Interviewer: Let's begin with a tyrosine. It sits in a helix of a bacterial protein, its aromatic ring within reach of a nanobody, a small single-domain antibody fragment. What surrounds it?

Designer: Mostly nonpolar neighbors: a leucine beside it in the helix, an isoleucine in a nearby loop, and a valine and another isoleucine on strands. A binder here needs greasy side chains that cover them, plus a few polar ones that hydrogen-bond to the target's backbone.

Interviewer: Here are the two chains, each numbered sequentially as shown, not by an antibody scheme.
The target, a DUF3223 domain-containing protein from Serratia: MPYVINGTTYRTKADVTKQCQHILYSTAIGNPVMDDDYDFLISVFKNHDGWDDKIANGLNGITTGVAPEGTICFYLKTDAGLMDISFPHSIRCMKK
The starting nanobody, our first template: EVQLVESGGGLVQAGGSLRLSCVASGIILSLVPAAWYRQPPGNERDWVATIFRSDIFYADSVKGRFTVSRDNAKNTLYLQMNSLEPEDTATYYCWDQVNDIWGQGTLVTVSS

Structure prediction before any mutation:
Amino acid sequence: MPYVINGTTYRTKADVTKQCQHILYSTAIGNPVMDDDYDFLISVFKNHDGWDDKIANGLNGITTGVAPEGTICFYLKTDAGLMDISFPHSIRCMKK
Amino acid sequence: EVQLVESGGGLVQAGGSLRLSCVASGIILSLVPAAWYRQPPGNERDWVATIFRSDIFYADSVKGRFTVSRDNAKNTLYLQMNSLEPEDTATYYCWDQVNDIWGQGTLVTVSS
Repeated sequence: MPYVINGTTYRTKADVTKQCQHILYSTAIGNPVMDDDYDFLISVFKNHDGWDDKIANGLNGITTGVAPEGTICFYLKTDAGLMDISFPHSIRCMKK
Repeated sequence: EVQLVESGGGLVQAGGSLRLSCVASGIILSLVPAAWYRQPPGNERDWVATIFRSDIFYADSVKGRFTVSRDNAKNTLYLQMNSLEPEDTATYYCWDQVNDIWGQGTLVTVSS
């Protein structure tokens, strides 16, 4: 059961995870995620069961950063500031 | 197989210094986010510092006292701990964020 994201086919959730990790670790910390990588991440994050709440104050971009717990992670840039978002959780929410 | 092995822990007097090492195998440390964490006796594991490429981040409680460095030729991560306080007593772990692999830990005891 493949997953089609932004016109690209991924065979498994693990393949989607690897792409998210590639974007995360190839984006300098604090830099915006750009272009096709941005569109890919939005398509993944829209599956998050809290997505509407996370973007309630607008969505201005995606950046990388270091969480208070020390992990490198994605943040949504909103009019109310940076909003954490989990790609592992978003992927778990993807339909088969 | 990815392995991380910490060493360098021991007993030290308050105000003293120790250097911890984390030797990695099965990965190239310079290509992954790597971190030091510590677990004080009876408490949860706390973040100490993260290094990724040339970027280094520290928890507020250790800034100015602890320094992370990496020797790429030896595939080894270091934690230099200066001005140690009894509150720094903990088992120190290194962590590979990409593979979610922890070392076994090395115990640091700081006596007053």

Designer: The tyrosine is target Tyr25. Its neighbors are Leu24, Ile29, Val66 and Ile72. One caution: structures and outcomes alike are computed, not measured; a model judges each interface, and real binding is unknown.

Interviewer: The first mutant carries F52Y and R53W in CDR2 and Q97V in CDR3. What do the old residues do?

Designer: In the template, binder Phe52 covers target Tyr25 and Ile29, Arg53 hydrogen-bonds to the backbone of Tyr25, and Gln97 hydrogen-bonds to Tyr25 and to the backbone of Ile72 while lying against Thr71 and Ile72. The combination is predicted to be strongly damaging, so the template stays. The model cannot place this mutant reliably, so its new contacts are unknown. One possible factor is that valine's side chain cannot hydrogen-bond as glutamine's does.

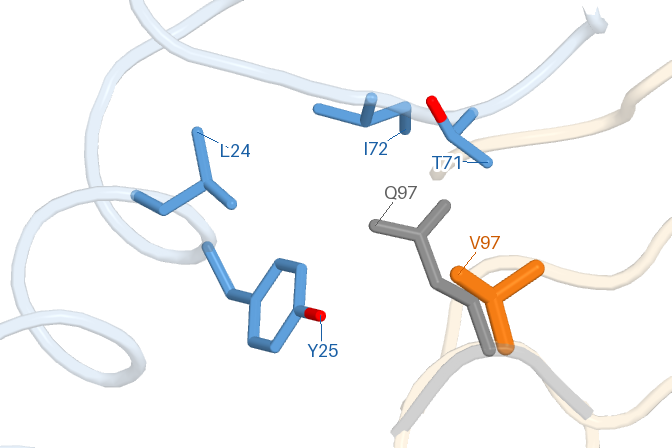
Close-up of Q97V, the variant laid onto the template's pose, with the old side chain gray, the new one orange, and the target's Leu24, Tyr25, Thr71 and Ile72 blue. Here and below, any dashes link polar atoms that lie close in one sampled model; the text goes by what most predictions agree on, which may be fewer bonds.

Interviewer: Next, P33Q in CDR1, R53H in CDR2 and V98P in CDR3, all on the same template.

Designer: Binder Pro33 rests against target Tyr25 and Ile72, Val98 touches Tyr25, and Arg53 makes its backbone hydrogen bond there. This mutant comes out far behind in the prediction, and it too lacks a trustworthy placement. Glutamine may be too polar for the nonpolar spot that Pro33 fills, but the three mutations cannot be separated.

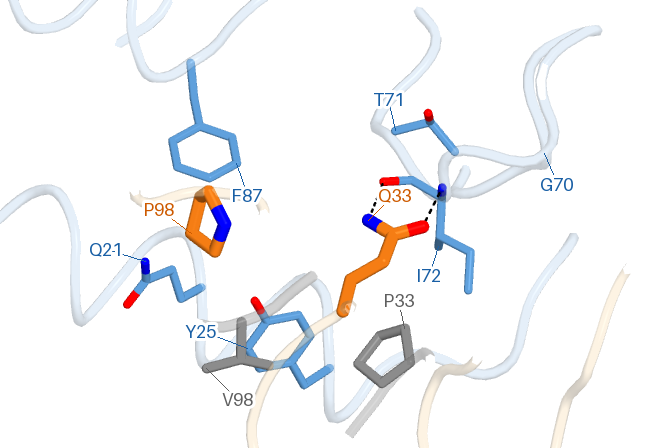
Close-up of P33Q and V98P beside the target's Gln21, Tyr25, Gly70, Thr71, Ile72 and Phe87.

Interviewer: What about two CDR2 mutations, F52P and F57I?

Designer: Both remove a phenylalanine. Binder Phe52 covers target Tyr25 and Ile29; Phe57 lies against Ile29 and Val66. The pair is predicted to be severely damaging, and the template is kept. No dependable contacts emerge for either new residue. The likely cost is lost aromatic surface, since proline and isoleucine are both smaller and have no aromatic ring.

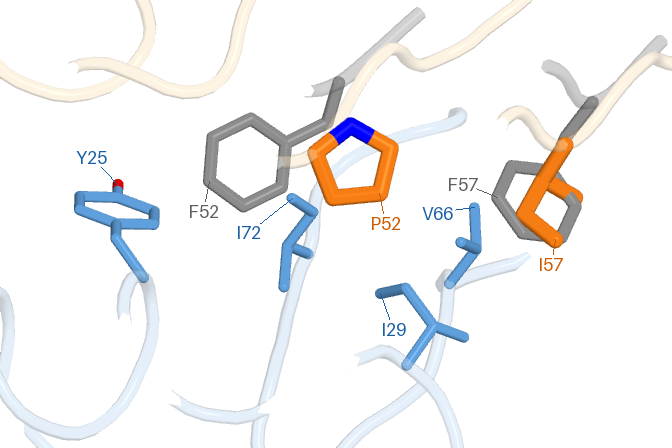
Close-up of F52P and F57I with the target's Tyr25, Ile29, Val66 and Ile72.

Interviewer: Then P33M in CDR1, with T50H and F57Q in CDR2.

Designer: Here binder Pro33 leaves its place on target Tyr25 and Ile72, Thr50 gives up a hydrogen bond to the backbone of Gly70, and Phe57 leaves Ile29 and Val66. In the prediction, the mutant falls far behind the template. The model is unsure where it sits. Polar glutamine is an unlikely match for Ile29 and Val66, though that is only one of three changes.

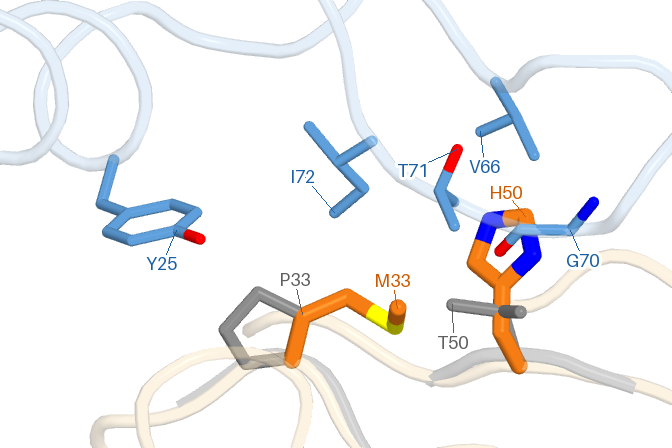
Close-up of P33M and T50H, the variant laid onto the template's pose, with the target's Tyr25, Val66, Gly70, Thr71 and Ile72.

Interviewer: The next mutant has F52L and S54E, neighbors in CDR2.

Designer: Binder Phe52 has its contacts with target Tyr25 and Ile29, while Ser54 has no lasting contact. This one comes out behind, by a clear but not extreme margin, so neither mutation is carried forward. Leu52 reaches Ile29 and Ile72 but loses Tyr25. Thr50 gains Ile72, and Glu54 touches nothing consistently. Less cover on Tyr25 may explain the result.

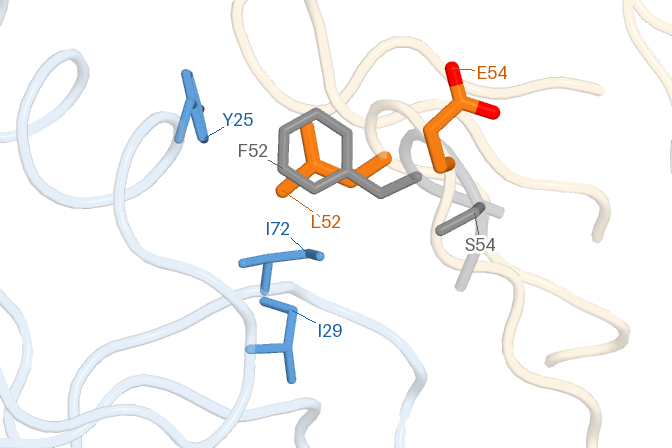
Close-up of F52L and S54E near the target's Tyr25, Ile29 and Ile72.

Interviewer: Now F57V in CDR2 with V98M in CDR3.

Designer: Binder Phe57 spans target Ile29 and Val66, and Val98 meets Tyr25. The pair is predicted to be damaging, though not as drastically as some, and the template holds. The modelled placement is too uncertain to read contacts from. Valine is much smaller than phenylalanine and may leave part of the nonpolar patch uncovered; what V98M does by itself remains open.

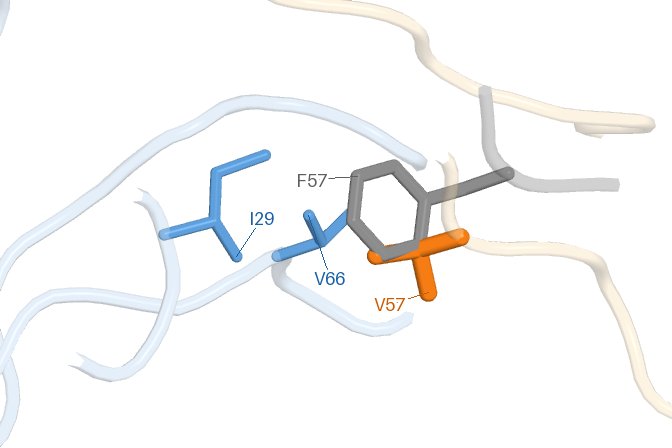
Close-up of F57V with the target's Ile29 and Val66.

Interviewer: Three together: F52L in CDR2, with V98M and N99D in CDR3.

Designer: The old Phe52 lies on target Tyr25 and Ile29, Val98 on Tyr25, and Asn99 on nothing in particular. This mutant comes out ahead in the prediction and becomes the new template, so all three mutations are carried forward. Leu52 now reaches Tyr25, Ile29 and Ile72, and Met98 keeps Tyr25. Thr50 also gains Ile72, although Gln97 loses its hydrogen bond to Tyr25. Wider nonpolar contact by Leu52 is a plausible reason, but credit belongs to the set. Asp99 has no lasting contact.

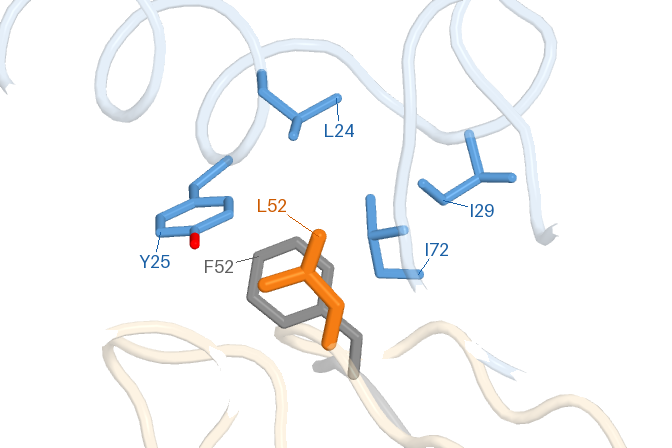
Close-up of F52L with the target's Leu24, Tyr25, Ile29 and Ile72.

Interviewer: On that new template, consider R53G in CDR2 and M98V in CDR3.

Designer: Binder Arg53 now only grazes target Tyr25, while Met98 lies against it. The mutant is predicted to be highly damaging, and both old residues stay. Val98 still meets Tyr25, but Gly53 has no stable contact. Glycine offers neither charge nor a side chain to reach with. Even so, the contacts alone don't account for so large a drop.

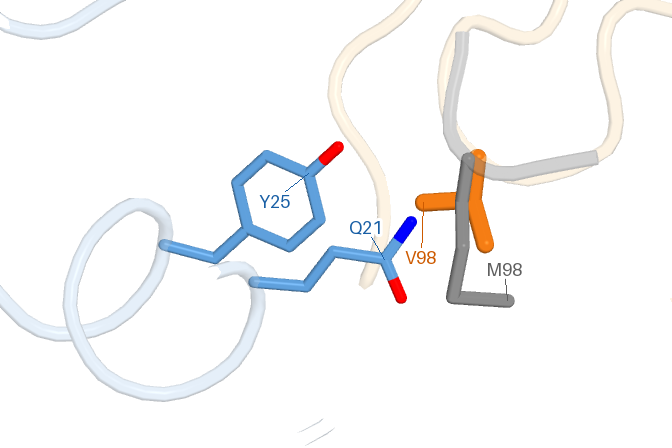
Close-up of M98V with the target's Gln21 and Tyr25.

Interviewer: And L52P with D55S, both in CDR2?

Designer: Binder Leu52 covers target Tyr25, Ile29 and Ile72; Asp55 just brushes Ile29. The pair comes out behind, plainly rather than hugely, and the template remains. Pro52 keeps the two isoleucines but not Tyr25, and Ser55 loses its light touch. There are gains elsewhere: Tyr37 against Glu69, Thr50 against Val66, and a Gln97 hydrogen bond to Tyr25. They evidently don't compensate, perhaps because the smaller proline covers less of the nonpolar patch.

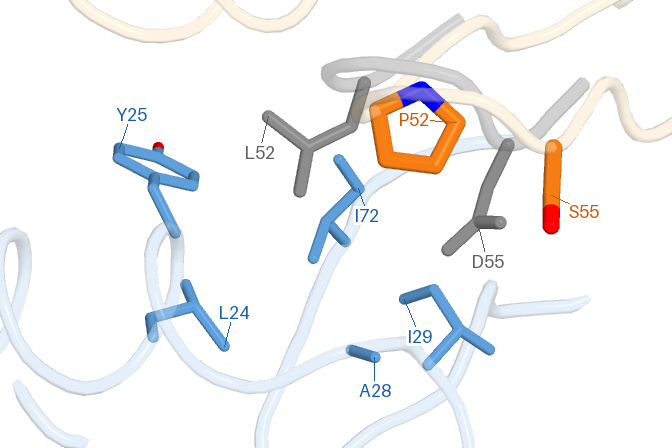
Close-up of L52P and D55S with the target's Leu24, Tyr25, Ala28, Ile29 and Ile72.

Interviewer: Next come L31F in CDR1, plus L52M and R53S in CDR2.

Designer: Binder Leu31 and Arg53 both graze target Tyr25, and Leu52 has its three contacts. In the prediction, this mutant lands far behind. Met52 retains Tyr25, Ile29 and Ile72, yet Phe31 and Ser53 find nothing lasting. Losing arginine's length and charge could contribute, but the mutations come together and the template is unchanged.

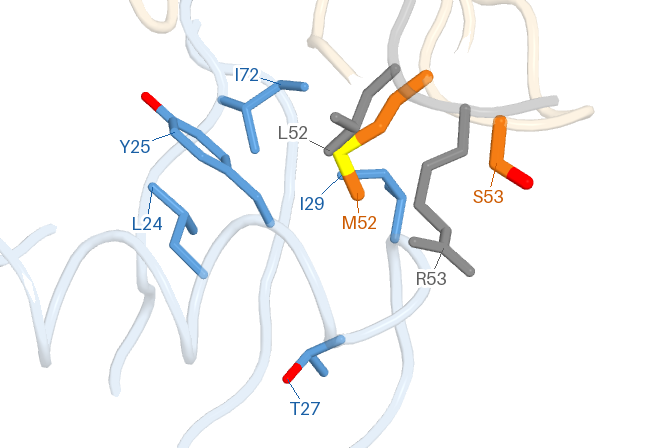
Close-up of L52M and R53S with the target's Leu24, Tyr25, Thr27, Ile29 and Ile72.

Interviewer: What happens with Q97V and M98Q, side by side in CDR3?

Designer: Binder Gln97 lies on target Thr71 and Ile72 and hydrogen-bonds to the backbone of Ile72; Met98 sits on Tyr25. The swap is predicted to be very damaging, with no reliable placement for the mutant. It puts a nonpolar residue where a hydrogen bond is made and a polar one where the contact is nonpolar, a likely mismatch at both positions. The template stands.

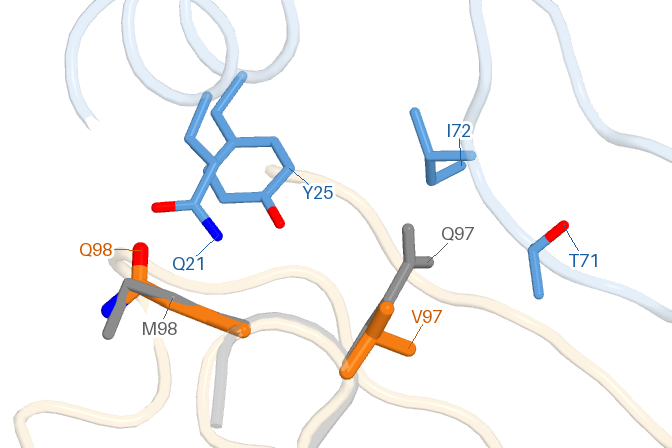
Close-up of Q97V and M98Q, the variant laid onto the template's pose, with the target's Gln21, Tyr25, Thr71 and Ile72.

Interviewer: Two gentler-looking changes in CDR2: D55E and F57L.

Designer: Binder Asp55 brushes target Ile29, and Phe57 covers Ile29 and Val66. Mild as they look, they come out far behind, and neither is kept. The model gives no firm position for the new side chains. D55E preserves the negative charge, so charge loss isn't the answer; leucine's lack of an aromatic ring may be part of it.

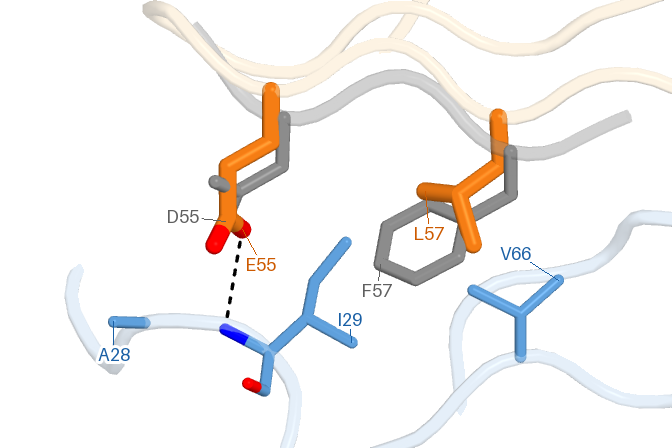
Close-up of D55E and F57L with the target's Ala28, Ile29 and Val66.

Interviewer: Then P33D in CDR1, with T50A and F57W in CDR2.

Designer: Binder Pro33 rests on target Tyr25 and Ile72. Thr50 touches Ile72 and hydrogen-bonds to the backbone of Gly70, and Phe57 holds Ile29 and Val66. The trio is predicted to be heavily damaging, and its placement is unresolved. Aspartate puts a charge in a nonpolar spot and alanine cannot replace threonine's side-chain hydrogen bond, so either could hurt. The template carries on.

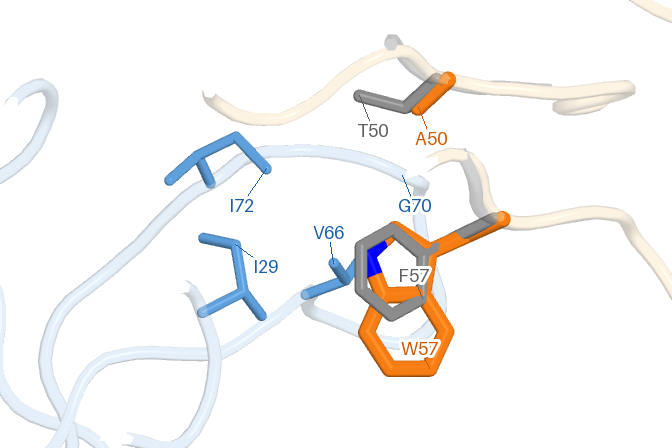
Close-up of T50A and F57W, the variant laid onto the template's pose, with the target's Ile29, Val66, Gly70 and Ile72.

Interviewer: How does T50S with D55I fare, again within CDR2?

Designer: Binder Thr50 has its Gly70 backbone hydrogen bond and its contact with target Ile72, and Asp55 its light touch on Ile29. The mutant trails the template by a wide margin in the prediction. No trustworthy contacts follow. Serine keeps the hydroxyl but lacks threonine's methyl group, which may weaken nonpolar contact; the available contacts can't settle it.

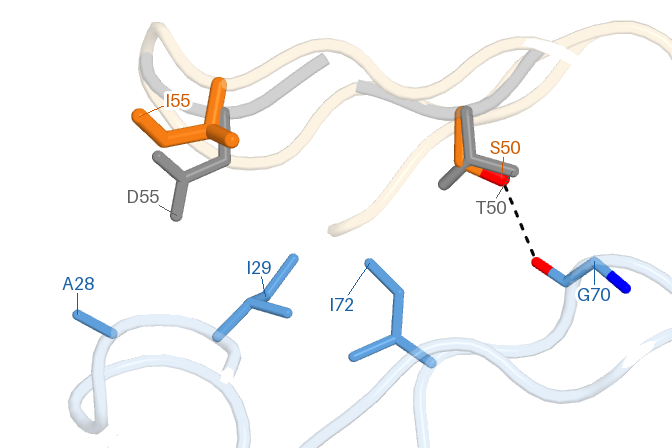
Close-up of T50S and D55I with the target's Ala28, Ile29, Gly70 and Ile72.

Interviewer: Now D55Y and F57L in CDR2, together with Q97V in CDR3.

Designer: That changes binder Asp55 at target Ile29, Phe57 at Ile29 and Val66, and Gln97 at Thr71 and Ile72. The combination is predicted to be severely damaging, so all three revert. Its position on the target is unclear. Losing glutamine's hydrogen bond to the Ile72 backbone is a reasonable suspect, but not an isolated one.

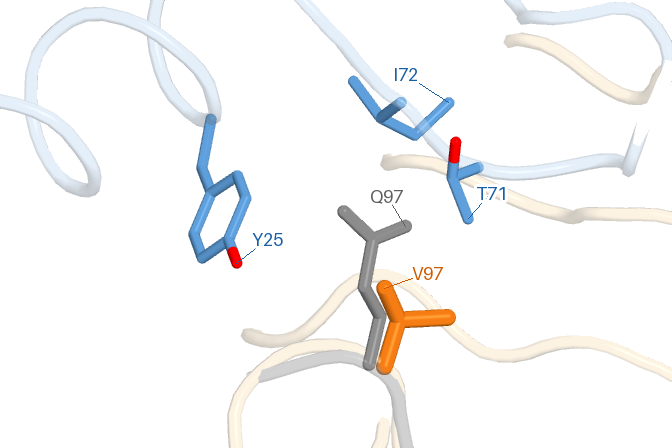
Close-up of Q97V, the variant laid onto the template's pose, with the target's Tyr25, Thr71 and Ile72.

Interviewer: Consider T50K and L52W in CDR2, and W95R in CDR3.

Designer: Binder Thr50 serves target Gly70 and Ile72, Leu52 covers Tyr25, Ile29 and Ile72, and Trp95 lies against Thr71. This mutant comes out far behind, and the model can't say with confidence how it docks. Two new positive charges in a largely nonpolar interface are a likely burden. The template is retained.

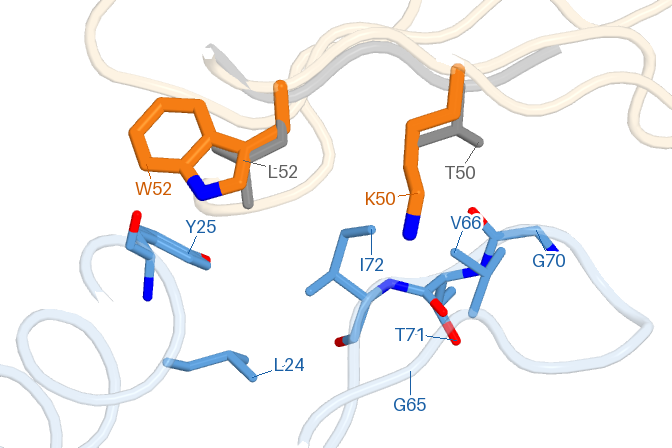
Close-up of T50K and L52W, the variant laid onto the template's pose, with the target's Leu24, Tyr25, Gly65, Val66, Gly70, Thr71 and Ile72.

Interviewer: L31P in CDR1, then, with T50S and D55L in CDR2.

Designer: Binder Leu31 grazes target Tyr25, Thr50 holds Gly70 and Ile72, and Asp55 brushes Ile29. Predicted to be strongly damaging, the trio leaves the template as it is. The mutant's placement is too doubtful to interpret. D55L swaps a charge for a nonpolar side chain, yet nothing here shows which mutation does the harm.

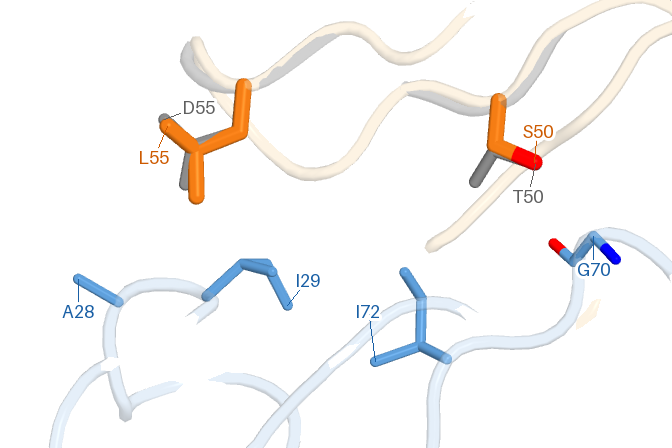
Close-up of T50S and D55L, the variant laid onto the template's pose, with the target's Ala28, Ile29, Gly70 and Ile72.

Interviewer: And V32I with P33I, adjacent in CDR1?

Designer: Binder Val32 has no lasting contact, while Pro33 rests on target Tyr25 and Ile72. The pair is predicted to be advantageous, and both mutations join the template. Ile33 now lies against Leu24 and Ile72, and Ile32 grazes Tyr25. Around them, the backbone of Ser30 hydrogen-bonds to Tyr25, Arg53 presses against Tyr25, and Met98 reaches Gln21, while Leu52 lets go of Ile72. Isoleucine's larger nonpolar side chain plausibly suits this patch, though the two mutations aren't separated.

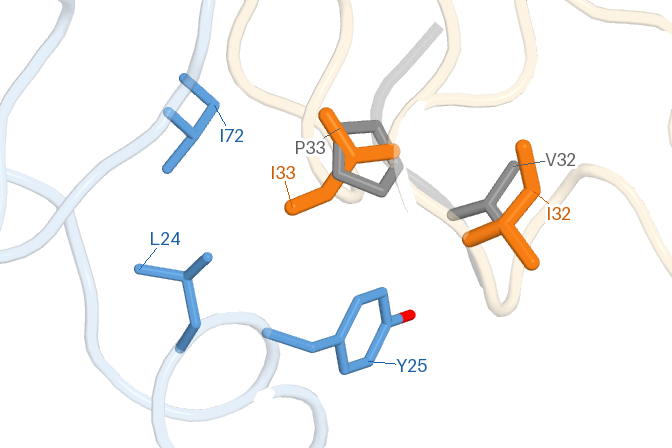
Close-up of V32I and P33I with the target's Leu24, Tyr25 and Ile72.

Interviewer: Which design stands at the end?

Designer: This last template, which differs from the start by V32I, P33I, F52L, V98M and N99D. It comes out far ahead of the starting nanobody in the prediction, with moderate confidence in the modelled interface.
The final nanobody: EVQLVESGGGLVQAGGSLRLSCVASGIILSLIIAAWYRQPPGNERDWVATILRSDIFYADSVKGRFTVSRDNAKNTLYLQMNSLEPEDTATYYCWDQMDDIWGQGTLVTVSS

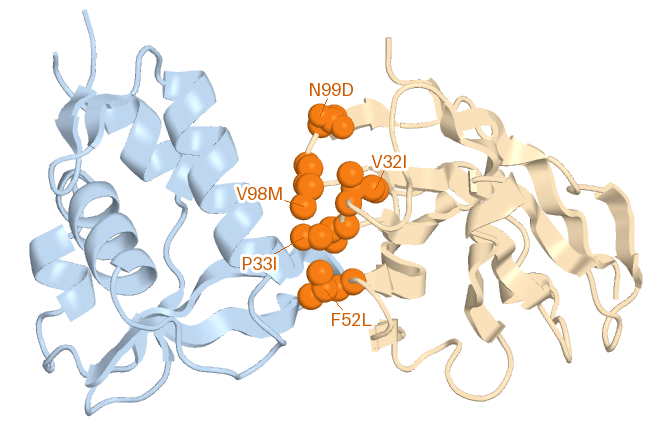
The whole final complex, target pale blue and binder pale orange, with the side chains that differ from the start shown as orange spheres.

Interviewer: So what does this target want from a binder?

Designer: The predictions favor nonpolar cover around target Tyr25. At binder position 33, isoleucine does best, in company with Ile32; glutamine, aspartate and even methionine fall behind in their combinations, so being nonpolar isn't enough. At 52, leucine appears in the better designs, but it also loses once beside S54E, so its neighbors matter. At 98, methionine is favored within a winning set, though not when paired with F57V.

Position 57 wants phenylalanine: isoleucine, valine, leucine, glutamine and tryptophan all trail, always alongside other mutations. Polar contacts matter too. Thr50 and Gln97 hydrogen-bond to the target's backbone at Gly70 and Ile72, and every mutant that replaces either one falls far behind. Arg53 is also best kept, since tryptophan, histidine, glycine and serine all come with large predicted losses.

Trp95 covers Thr71, while framework Tyr37 and Trp47, never mutated here, hold the strand and loop around Val66, Glu69 and Gly70. What to avoid, then, is charge in the nonpolar patch, shrinking Phe57, and giving up the side chains that hydrogen-bond to the target's backbone. Asp55 is a puzzle: its contact is slight, yet every mutant that changes it falls behind. Because the mutations arrive in groups, these are preferences to test one at a time, not settled rules.